# Recognition of an AraC Family Ligand-Binding Domain by a Four-Helix Minibinder

## The starting complex

The target is an AraC family ligand binding domain-containing protein from Vibrio. AraC family proteins are best known as regulators of transcription.

Target sequence: MKPGYDFNAHLVAGLTPISKGNDLDFVIDRPNGMKGFIINLTVKGQGTVFHGDESFTVNEGDLLLFPTGVPHYYHRSEEAEDWYHRWIYFRPRAYWINRLKWENCINGVFITKGVHIDDQEKLELLFKQIEELSKQDEPYSDETDAQLVRAVTDSMQDEPA

The binder is an 84-residue minibinder with four helices.

Starting binder sequence: RDEEEVESLIRLAGSSSSQVSPILSYVMIIVIDDDDDDDVDEEKMDRLFRLLEEAERAEEEGDSSTASSLRKEAQSVLREIISR

Backbone model:
Amino acid sequence: MKPGYDFNAHLVAGLTPISKGNDLDFVIDRPNGMKGFIINLTVKGQGTVFHGDESFTVNEGDLLLFPTGVPHYYHRSEEAEDWYHRWIYFRPRAYWINRLKWENCINGVFITKGVHIDDQEKLELLFKQIEELSKQDEPYSDETDAQLVRAVTDSMQDEPA
Amino acid sequence: RDEEEVESLIRLAGSSSSQVSPILSYVMIIVIDDDDDDDVDEEKMDRLFRLLEEAERAEEEGDSSTASSLRKEAQSVLREIISR
């Protein structure tokens, strides 16, 4: 039996269950962003996200997409008791990521509000499936890429913030 | 800043209420997003995981002294993983 932590150099996914005052209740501030992409799905409560001079909130069902290099600056909304979010960090293979429309993504954070998502239950299931795939020792899988493409596409329904 | 996030993760690793999975996930993101992601020390990552889980188990059994010692060791290991 392997030790309890599987290592995938291209994909990390999980759930961060922030409650007001718990140990996870801290600010994420990555002014240079990351090399990888992050997709964030709020499943409970509310988060506050900052980009440039603007701030906005994400509520249950809302998606965030942070492309490469886009700053990360967010925390649980001060008026909310919780902010539970599922998230996916990934470093995509070039063959599919370069085929997406990136002109607007490179310049900002994407927000897709839950009212524009046809089936939020399937979206949550997609995130959970990607989390399970992240535990596998196969960094390049057609199934994984297909699920990531789906998650990215769903996250690009609205105009960048 | 990465520094505030790193300090929060180190504090979290020492906390009696630590949540092993979110801690490892945040550490993993930082490590694999580094320019040297091929240099990830899987042995130290496994050790961090075991220390945090053993500390949790010790706390559940009421052995706070052992749990505190294991969490301090976990903080030291985490500093080694993040410091390059």
């Amino acid at each position: 039996m392997k030790p309890g932590y599987d290592f995938n150099a291209h994909l990390v996914a999980g759930l961060t269950p922030i409650s007001k005052g718990n140990d996870l209740d801290f600010v994420i501030d990555r002014p240079n962003g990351m090399k990888g992409f992050i997709i964030n799905l709020t499943v409970k409560g509310q988060g506050t996200v900052f980009h440039g001079d603007e701030s906005f909130t994400v509520n249950e069902g809302d998606l965030l997409l942070f492309p490469t290099g886009v700053p990360h600056y967010y925390h649980r909304s001060e008026e909310a008791e919780d902010w539970y979010h599922r998230w996916i960090y990934f470093r995509p293979r070039a063959y599919w990521i370069n085929r997406l429309k990136w002109e607007n993504c490179i310049n900002g954070v994407f927000i897709t509000k839950g009212v524009h998502i046809d089936d939020q239950e399937k979206l949550e299931l997609l995130f959970k499936q990607i989390e399970e795939l992240s535990k596998q020792d196969e960094p390049y899988s057609d199934e994984t890429d297909a699920q990531l493409v789906r998650a990215v596409t769903d996250s690009m329904q609205d105009e960048p913030a | 800043r990465d520094e505030e996030e790193v300090e929060s993760l180190i504090r979290l690793a020492g906390s009696s209420s630590s949540q092993v999975s979110p801690i490892l996930s945040y550490v993993m993101i930082i490590v694999i997003d580094d320019d040297d992601d091929d240099d990830v020390d899987e042995e130290k990552m496994d050790r961090l995981f075991r220390l945090l889980e053993e500390a949790e188990r010790a706390e559940e059994e009421g052995d706070s002294s052992t749990a505190s010692s294991l969490r301090k060791e976990a903080q030291s290991v985490l500093r080694e993983i993040i410091s390059r």

Structures and effects alike are computed by a structure prediction model, not measured, and real binding may differ.

Helix 2 lies at the centre of the modelled interface. Its Ile29 rests against the target's Val12, Met34, Trp87 and Tyr89, its Tyr26 hydrogen-bonds to the target's Thr16 and covers Phe26, and its Asp33 hydrogen-bonds to Tyr89 and to the backbone of Lys35 and Gly36. On one side, helix 1 places Glu5 in a salt bridge with the target's Arg30 and Ser8 against Phe26. On the other, helix 3 sets Phe49 against the target's Gly4 and Tyr5. Helix 4 makes no listed contact with the target.

## Helix 1 and helix 3, the flanks

The first mutant is Leu9Ala/Leu12Phe/Asp46Gly/Phe49Leu. It scores far below the starting design, which remains the running best. In that design, Leu9 grazes the target's Phe26, Leu12 sits on Asp23, Asp46 on Pro3, and Phe49 on Gly4 and Tyr5. The mutant has no reliable predicted pose, so its new contacts are unknown. Losing the aromatic ring at position 49 may contribute, but four mutations came together and none can be singled out.

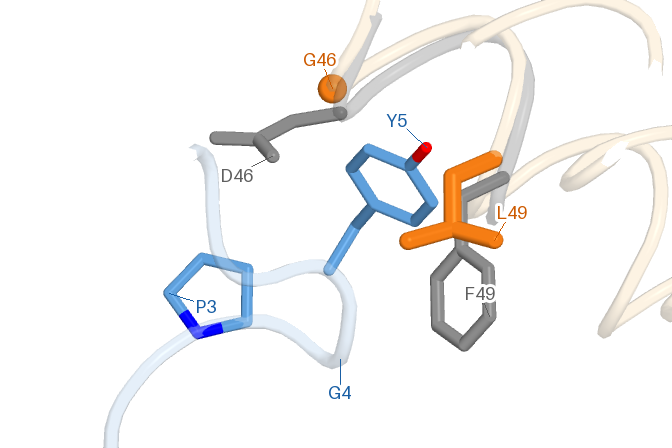
Binder mutations Asp46Gly and Phe49Leu beside the target's Pro3, Gly4 and Tyr5 (blue), with old side chains in gray and new ones in orange, the mutant laid onto the earlier pose. Each close-up shows one of several predicted models, with close polar atoms joined by dashes; the text counts only contacts that most of the models share.

The next mutant, Leu9Ala/Leu24Pro/Asp35Glu/Asp46Arg, is far inferior to the running best by the score. Asp35, in the loop after helix 2, forms a salt bridge with the target's Lys35, while Leu24 only brushes Tyr5. Glutamate keeps the negative charge at position 35, so the likelier problem is proline at position 24, a residue that tends to disrupt a helix. That remains an inference, as the model settles on no dependable pose.

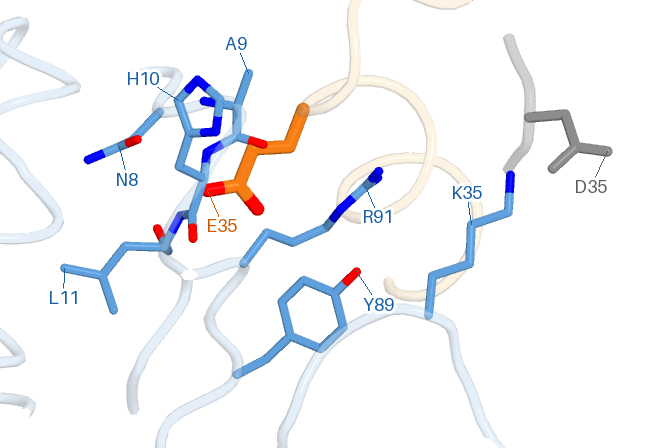
Binder mutation Asp35Glu near the target's Lys35, Tyr89 and Arg91, the mutant laid onto the earlier pose.

## Helix 2, the central helix

Ser8Ala/Leu24Ile/Ile32Pro/Asp33Asn combines one helix 1 mutation with three in helix 2, and is predicted to impair binding severely. The running best is unchanged. There, Ile32 covers the target's Phe7 and Ala9 while its backbone hydrogen-bonds to Arg91, and Asp33 reaches Met34, Lys35, Gly36 and Tyr89. Proline within the helix is again a plausible cause, though the loss of charge at position 33 cannot be separated from it, and the mutant's pose is too uncertain to read.

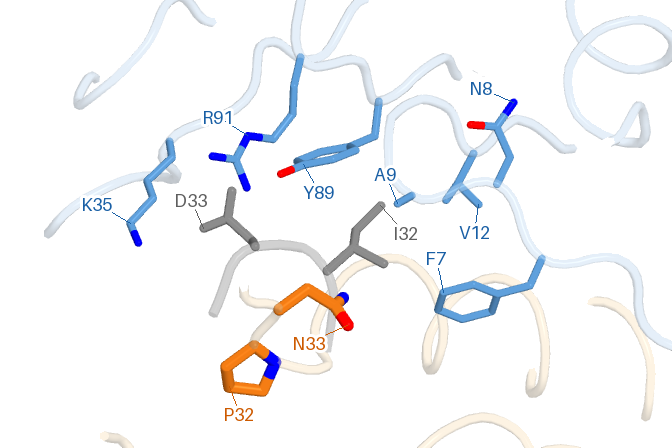
Binder mutations Ile32Pro and Asp33Asn near the target's Phe7, Ala9, Lys35, Tyr89 and Arg91, the mutant laid onto the earlier pose.

Tyr26Gln/Arg50Glu scores far below the running best. Tyr26 bonds to the target's Thr16 and covers Phe26; Arg50, on helix 3, has only a marginal contact with Pro3. Glutamine is polar but has no aromatic ring to lay against Phe26, which may explain the drop. No trustworthy pose shows what it does instead.

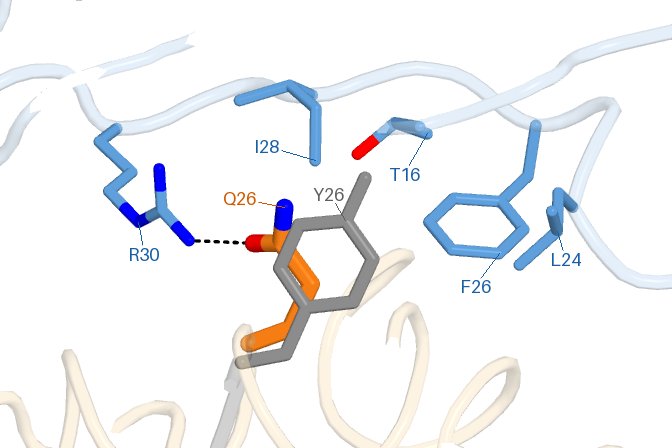
Binder mutation Tyr26Gln near the target's Thr16, Leu24 and Phe26.

In Pro22Val/Leu24Phe/Asp34Pro/Phe49Met, three mutations fall in helix 2 and one in helix 3. This mutant is inferior by the score, plainly though not drastically, and is not carried forward. Pro22 leans on the target's Leu24, Asp34 lies at the margin of Lys35 and Arg91, and Phe49 covers Gly4 and Tyr5. Proline at position 34 could strain the helix, but with no clear pose the contacts do not settle the matter.

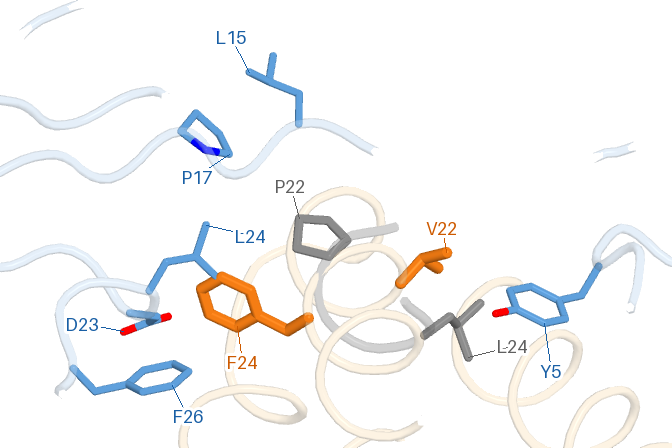
Binder mutations Pro22Val and Leu24Phe near the target's Tyr5, Leu15, Pro17 and Leu24, the mutant laid onto the earlier pose.

Glu5Leu/Pro22Phe/Ile29Ala/Gln75Arg touches helices 1, 2 and 4. It is predicted to impair binding severely, so the running best stands. Glu5 gives up its salt bridge with the target's Arg30, and Ile29 is cut back where it met Val12, Met34, Trp87 and Tyr89. Alanine is probably too small to cover that hydrophobic group. Gln75 has no steady target contact to lose, and the mutant's own contacts cannot be read with confidence.

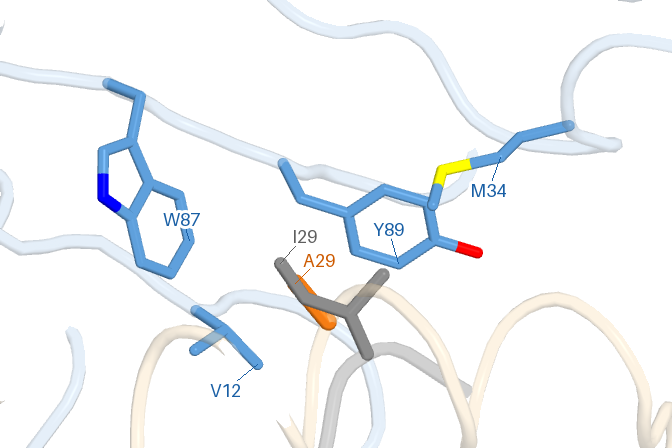
Binder mutation Ile29Ala facing the target's Val12, Met34, Trp87 and Tyr89.

Leu9Arg/Ile29Val/Asp35Gly/Glu42Gln also scores far below the running best. Valine trims Ile29 only slightly, whereas glycine removes the whole acidic side chain that paired with the target's Lys35. That lost charge pairing may matter, but the four mutations are not separated and the predicted pose is unreliable. Leu9 and Glu42 had only slight contacts, with the target's Phe26 and Phe7.

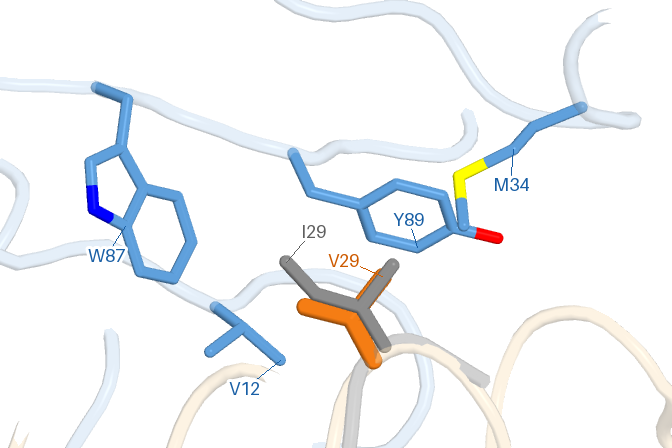
Binder mutation Ile29Val facing the target's Val12, Met34, Trp87 and Tyr89.

## The hydrophobic centre and the neighbouring loop

Leu12Val/Ile29Leu/Val40Ile/Asp46Arg is superior by the score and becomes the running best, with all four mutations carried forward. Val12 keeps the target's Asp23 and adds Phe26. Leu29 stays on Met34, Trp87 and Tyr89, exchanging Val12 for Ile38. Ile40, in the loop before helix 3, still covers Phe7. Arg46 leaves Pro3 and lies near Lys2, a like charge that looks unhelpful. Elsewhere, the binder's Ser21 gains a hydrogen bond to Lys135, and Ile32 now reaches the target's Val12. Three of the mutations swap one aliphatic side chain for another, which may refine the fit without giving up hydrophobic cover, but the gain belongs to the set.

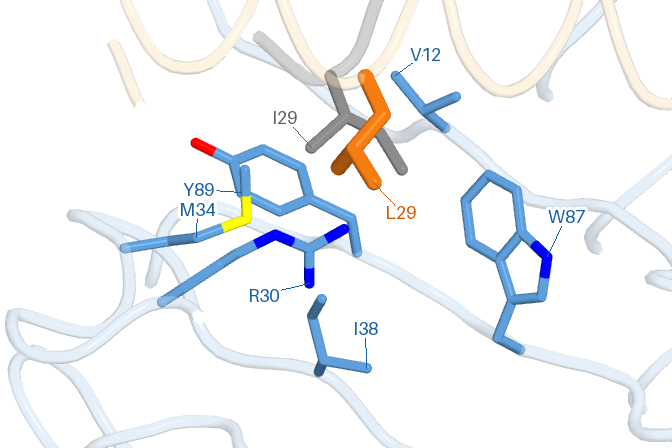
Binder mutation Ile29Leu near the target's Val12, Met34, Ile38, Trp87 and Tyr89.

Leu29Phe/Ile40Leu returns to two of those positions. It scores far below the running best and is dropped. The binder shifts: Phe29 meets the target's Ile28, Arg30, Met34, Ile38 and His72, and its backbone bonds to Arg30, but Trp87 and Tyr89 are lost. Leu40 no longer holds Phe7, and Tyr26 loses Thr16. Glu5 gains Phe26, Arg11 a salt bridge with Asp23, and Ser21 a contact with Gly14, without rescuing the score. Phenylalanine is perhaps too bulky for the space leucine fills, although the change at position 40 may share the blame.

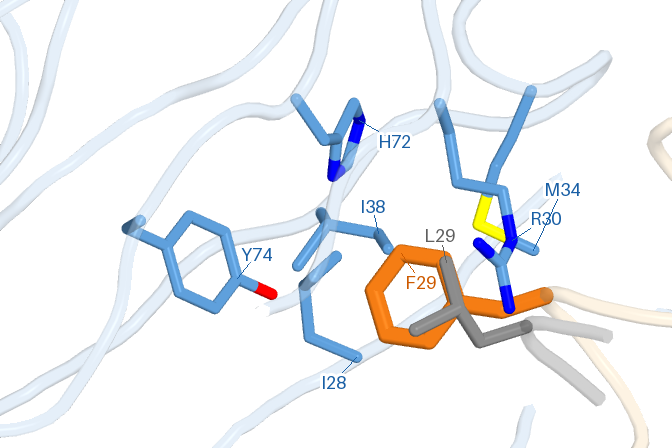
Binder mutation Leu29Phe near the target's Ile28, Arg30, Met34, Ile38 and His72, the old binder laid onto the new pose.

## The polar contacts of helix 2

Ser8Met/Asp33Ile is far inferior to the running best by the score. Asp33 lies against the target's Met34, Lys35 and Tyr89, its side chain hydrogen-bonds to Tyr89 and to the backbone of Lys35 and Gly36, and its own backbone bonds to Arg91. Isoleucine has neither the charge nor the polar groups for the side-chain bonds, a likely reason for the fall. Ser8Met, which enlarges a residue beside Phe26, cannot be excluded, and no firm pose emerges.

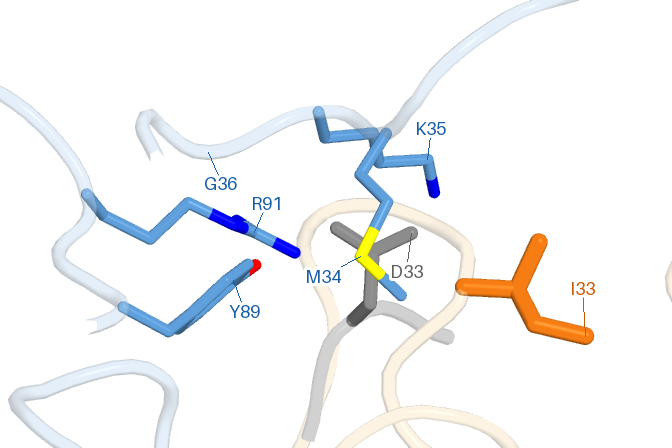
Binder mutation Asp33Ile near the target's Met34, Lys35, Gly36, Tyr89 and Arg91, the mutant laid onto the earlier pose.

Asp2Glu/Ser18Arg/Ser21Thr/Tyr26His is predicted to impair binding severely, and the running best holds. Tyr26 bonds to and covers the target's Thr16, and Ser21 bonds to Lys135; Asp2 and Ser18 are peripheral. Histidine is aromatic but smaller than tyrosine and lacks its hydroxyl, so it may be a poor substitute. The mutant's contacts remain unresolved.

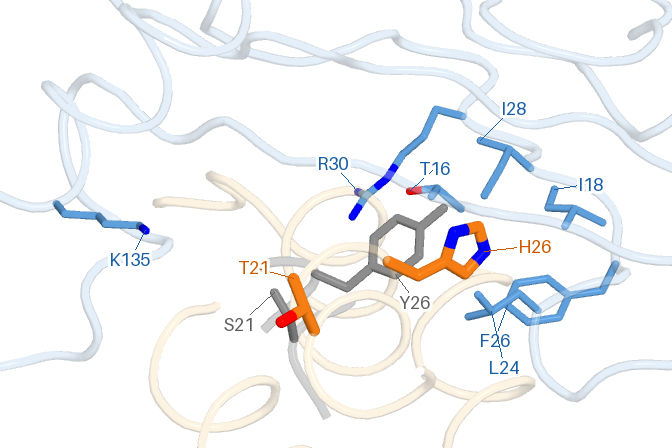
Binder mutations Ser21Thr and Tyr26His near the target's Thr16, Leu24, Phe26 and Lys135.

Glu5Asp/Arg11Val/Ser18Asn/Tyr26Arg meets a similar fate, scoring far below the running best. Aspartate keeps the charge that Glu5 offers the target's Arg30, but on a shorter side chain. Arginine at position 26 replaces a ring with a flexible positive chain, perhaps the more damaging change. Neither effect is isolated, and the pose is again not credible enough to interpret.

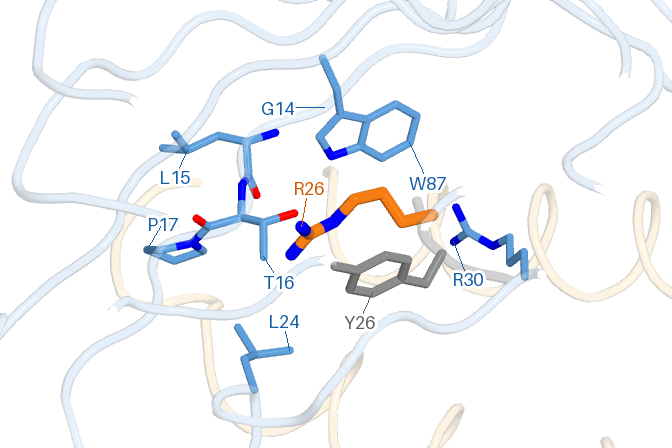
Binder mutation Tyr26Arg near the target's Thr16, Pro17, Leu24, Arg30 and Trp87, the mutant laid onto the earlier pose.

Val12Ala/Asp33Glu scores level with the running best, which is kept. Ala12 retains only a faint contact with the target's Asp23. Glu33 preserves the side-chain bonds to Tyr89, Lys35 and Gly36, though the backbone bond to Arg91 disappears. Around them, Leu29 trades Ile38 for the target's Val12, Ile32 leaves Val12, and Ser21 loses Lys135. Glutamate probably serves here because it keeps aspartate's negative charge.

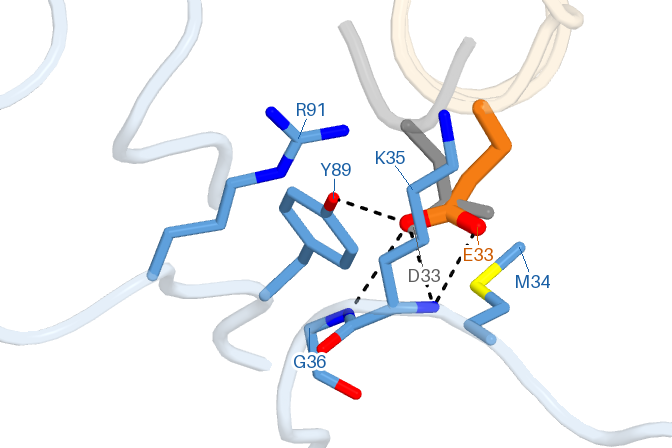
Binder mutation Asp33Glu near the target's Met34, Lys35, Gly36, Tyr89 and Arg91.

## The outer contacts

Glu5Trp/Arg50Glu is predicted to improve binding, and both mutations enter the running best. Trp5 gives up the salt bridge with the target's Arg30 but lies across Phe26, Ile28 and Arg30. Its large aromatic surface may more than repay the lost charge pairing. Residue 50 has no steady target contact before or after. Phe49 gains Gly4, while Ser21 loses its bond to Lys135.

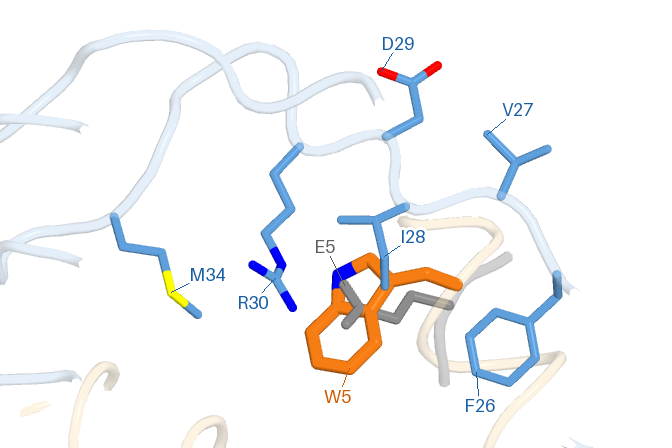
Binder mutation Glu5Trp near the target's Phe26, Ile28 and Arg30.

Arg1Ser/Pro22Thr/Met28Lys/Phe49Tyr scores above the running best and replaces it, all four mutations included. Thr22 leaves the target's Pro17, keeps Leu24, adds Thr16, and its side chain bonds to the backbone of Leu15. Lys28 exchanges Phe7 for Tyr5 and keeps Val12; Tyr49 exchanges Gly4 for Pro3 and keeps Tyr5. Ile40 gains Phe7, and residue 1 has no steady contact either way. The hydroxyl of Thr22, which proline lacks, offers one plausible reason for the gain, but the mutations are not tested apart.

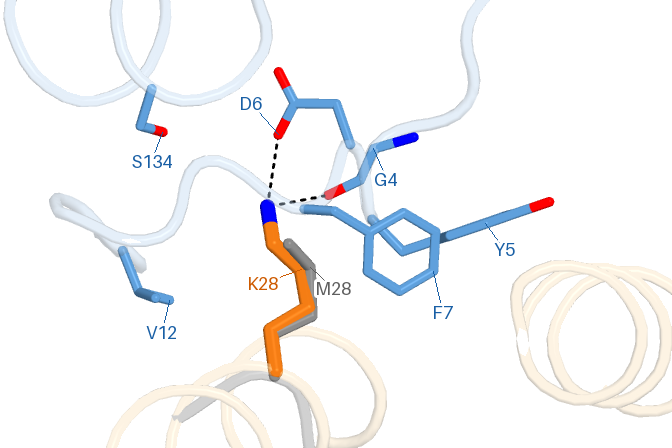
Binder mutation Met28Lys near the target's Tyr5, Phe7 and Val12.

## The complete interface

This last mutant is the best design overall, and it scores far above the starting design.

Final binder sequence: SDEEWVESLIRVAGSSSSQVSTILSYVKLIVIDDDDDDDIDEEKMRRLYELLEEAERAEEEGDSSTASSLRKEAQSVLREIISR

Its modelled interface is confident. Leu29 holds the target's Met34, Ile38, Trp87 and Tyr89, flanked by Tyr26 on Thr16 and Trp87 and by Asp33 on Lys35 and Tyr89. Arg46 now hydrogen-bonds to Tyr5.

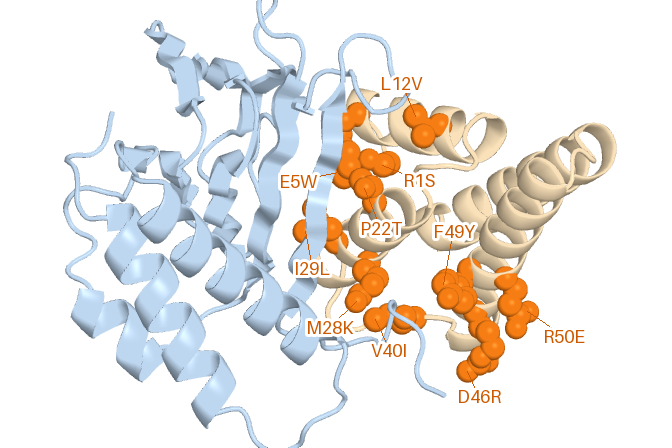
The whole final complex, with the target in pale blue, the binder in pale orange, and the side chains that differ from the start as orange spheres.

## What this target wants from a binder

The predictions favor a central helix that is hydrophobic at its core and polar at chosen points. Position 29 faces Met34, Trp87 and Tyr89 and favors a mid-sized aliphatic residue, leucine above all; alanine, valine and phenylalanine appear only in losing mutants, each with other changes. Position 26 favors tyrosine, since glutamine, histidine and arginine all accompany large losses. Position 33 favors an acid: glutamate holds level with aspartate, while asparagine and isoleucine occur in mutants that fall far.

On the flanks, tryptophan at position 5 suits the surface around Ile28 and Arg30, and valine at position 12 suits Asp23 and Phe26. Threonine at 22, lysine at 28 and isoleucine at 40 belong to the best design, though their separate worth is unproven. Position 49 favors an aromatic residue against Tyr5; leucine and methionine there appear only in losing mutants. Arginine at 46 occurs in both losing and winning sets, so its own value is unclear.

The clearest caution is proline inside helix 2: at positions 24, 32 and 34 it always accompanies a loss, though never alone. It also seems wise to avoid stripping the charge from position 33 or the tyrosine from position 26.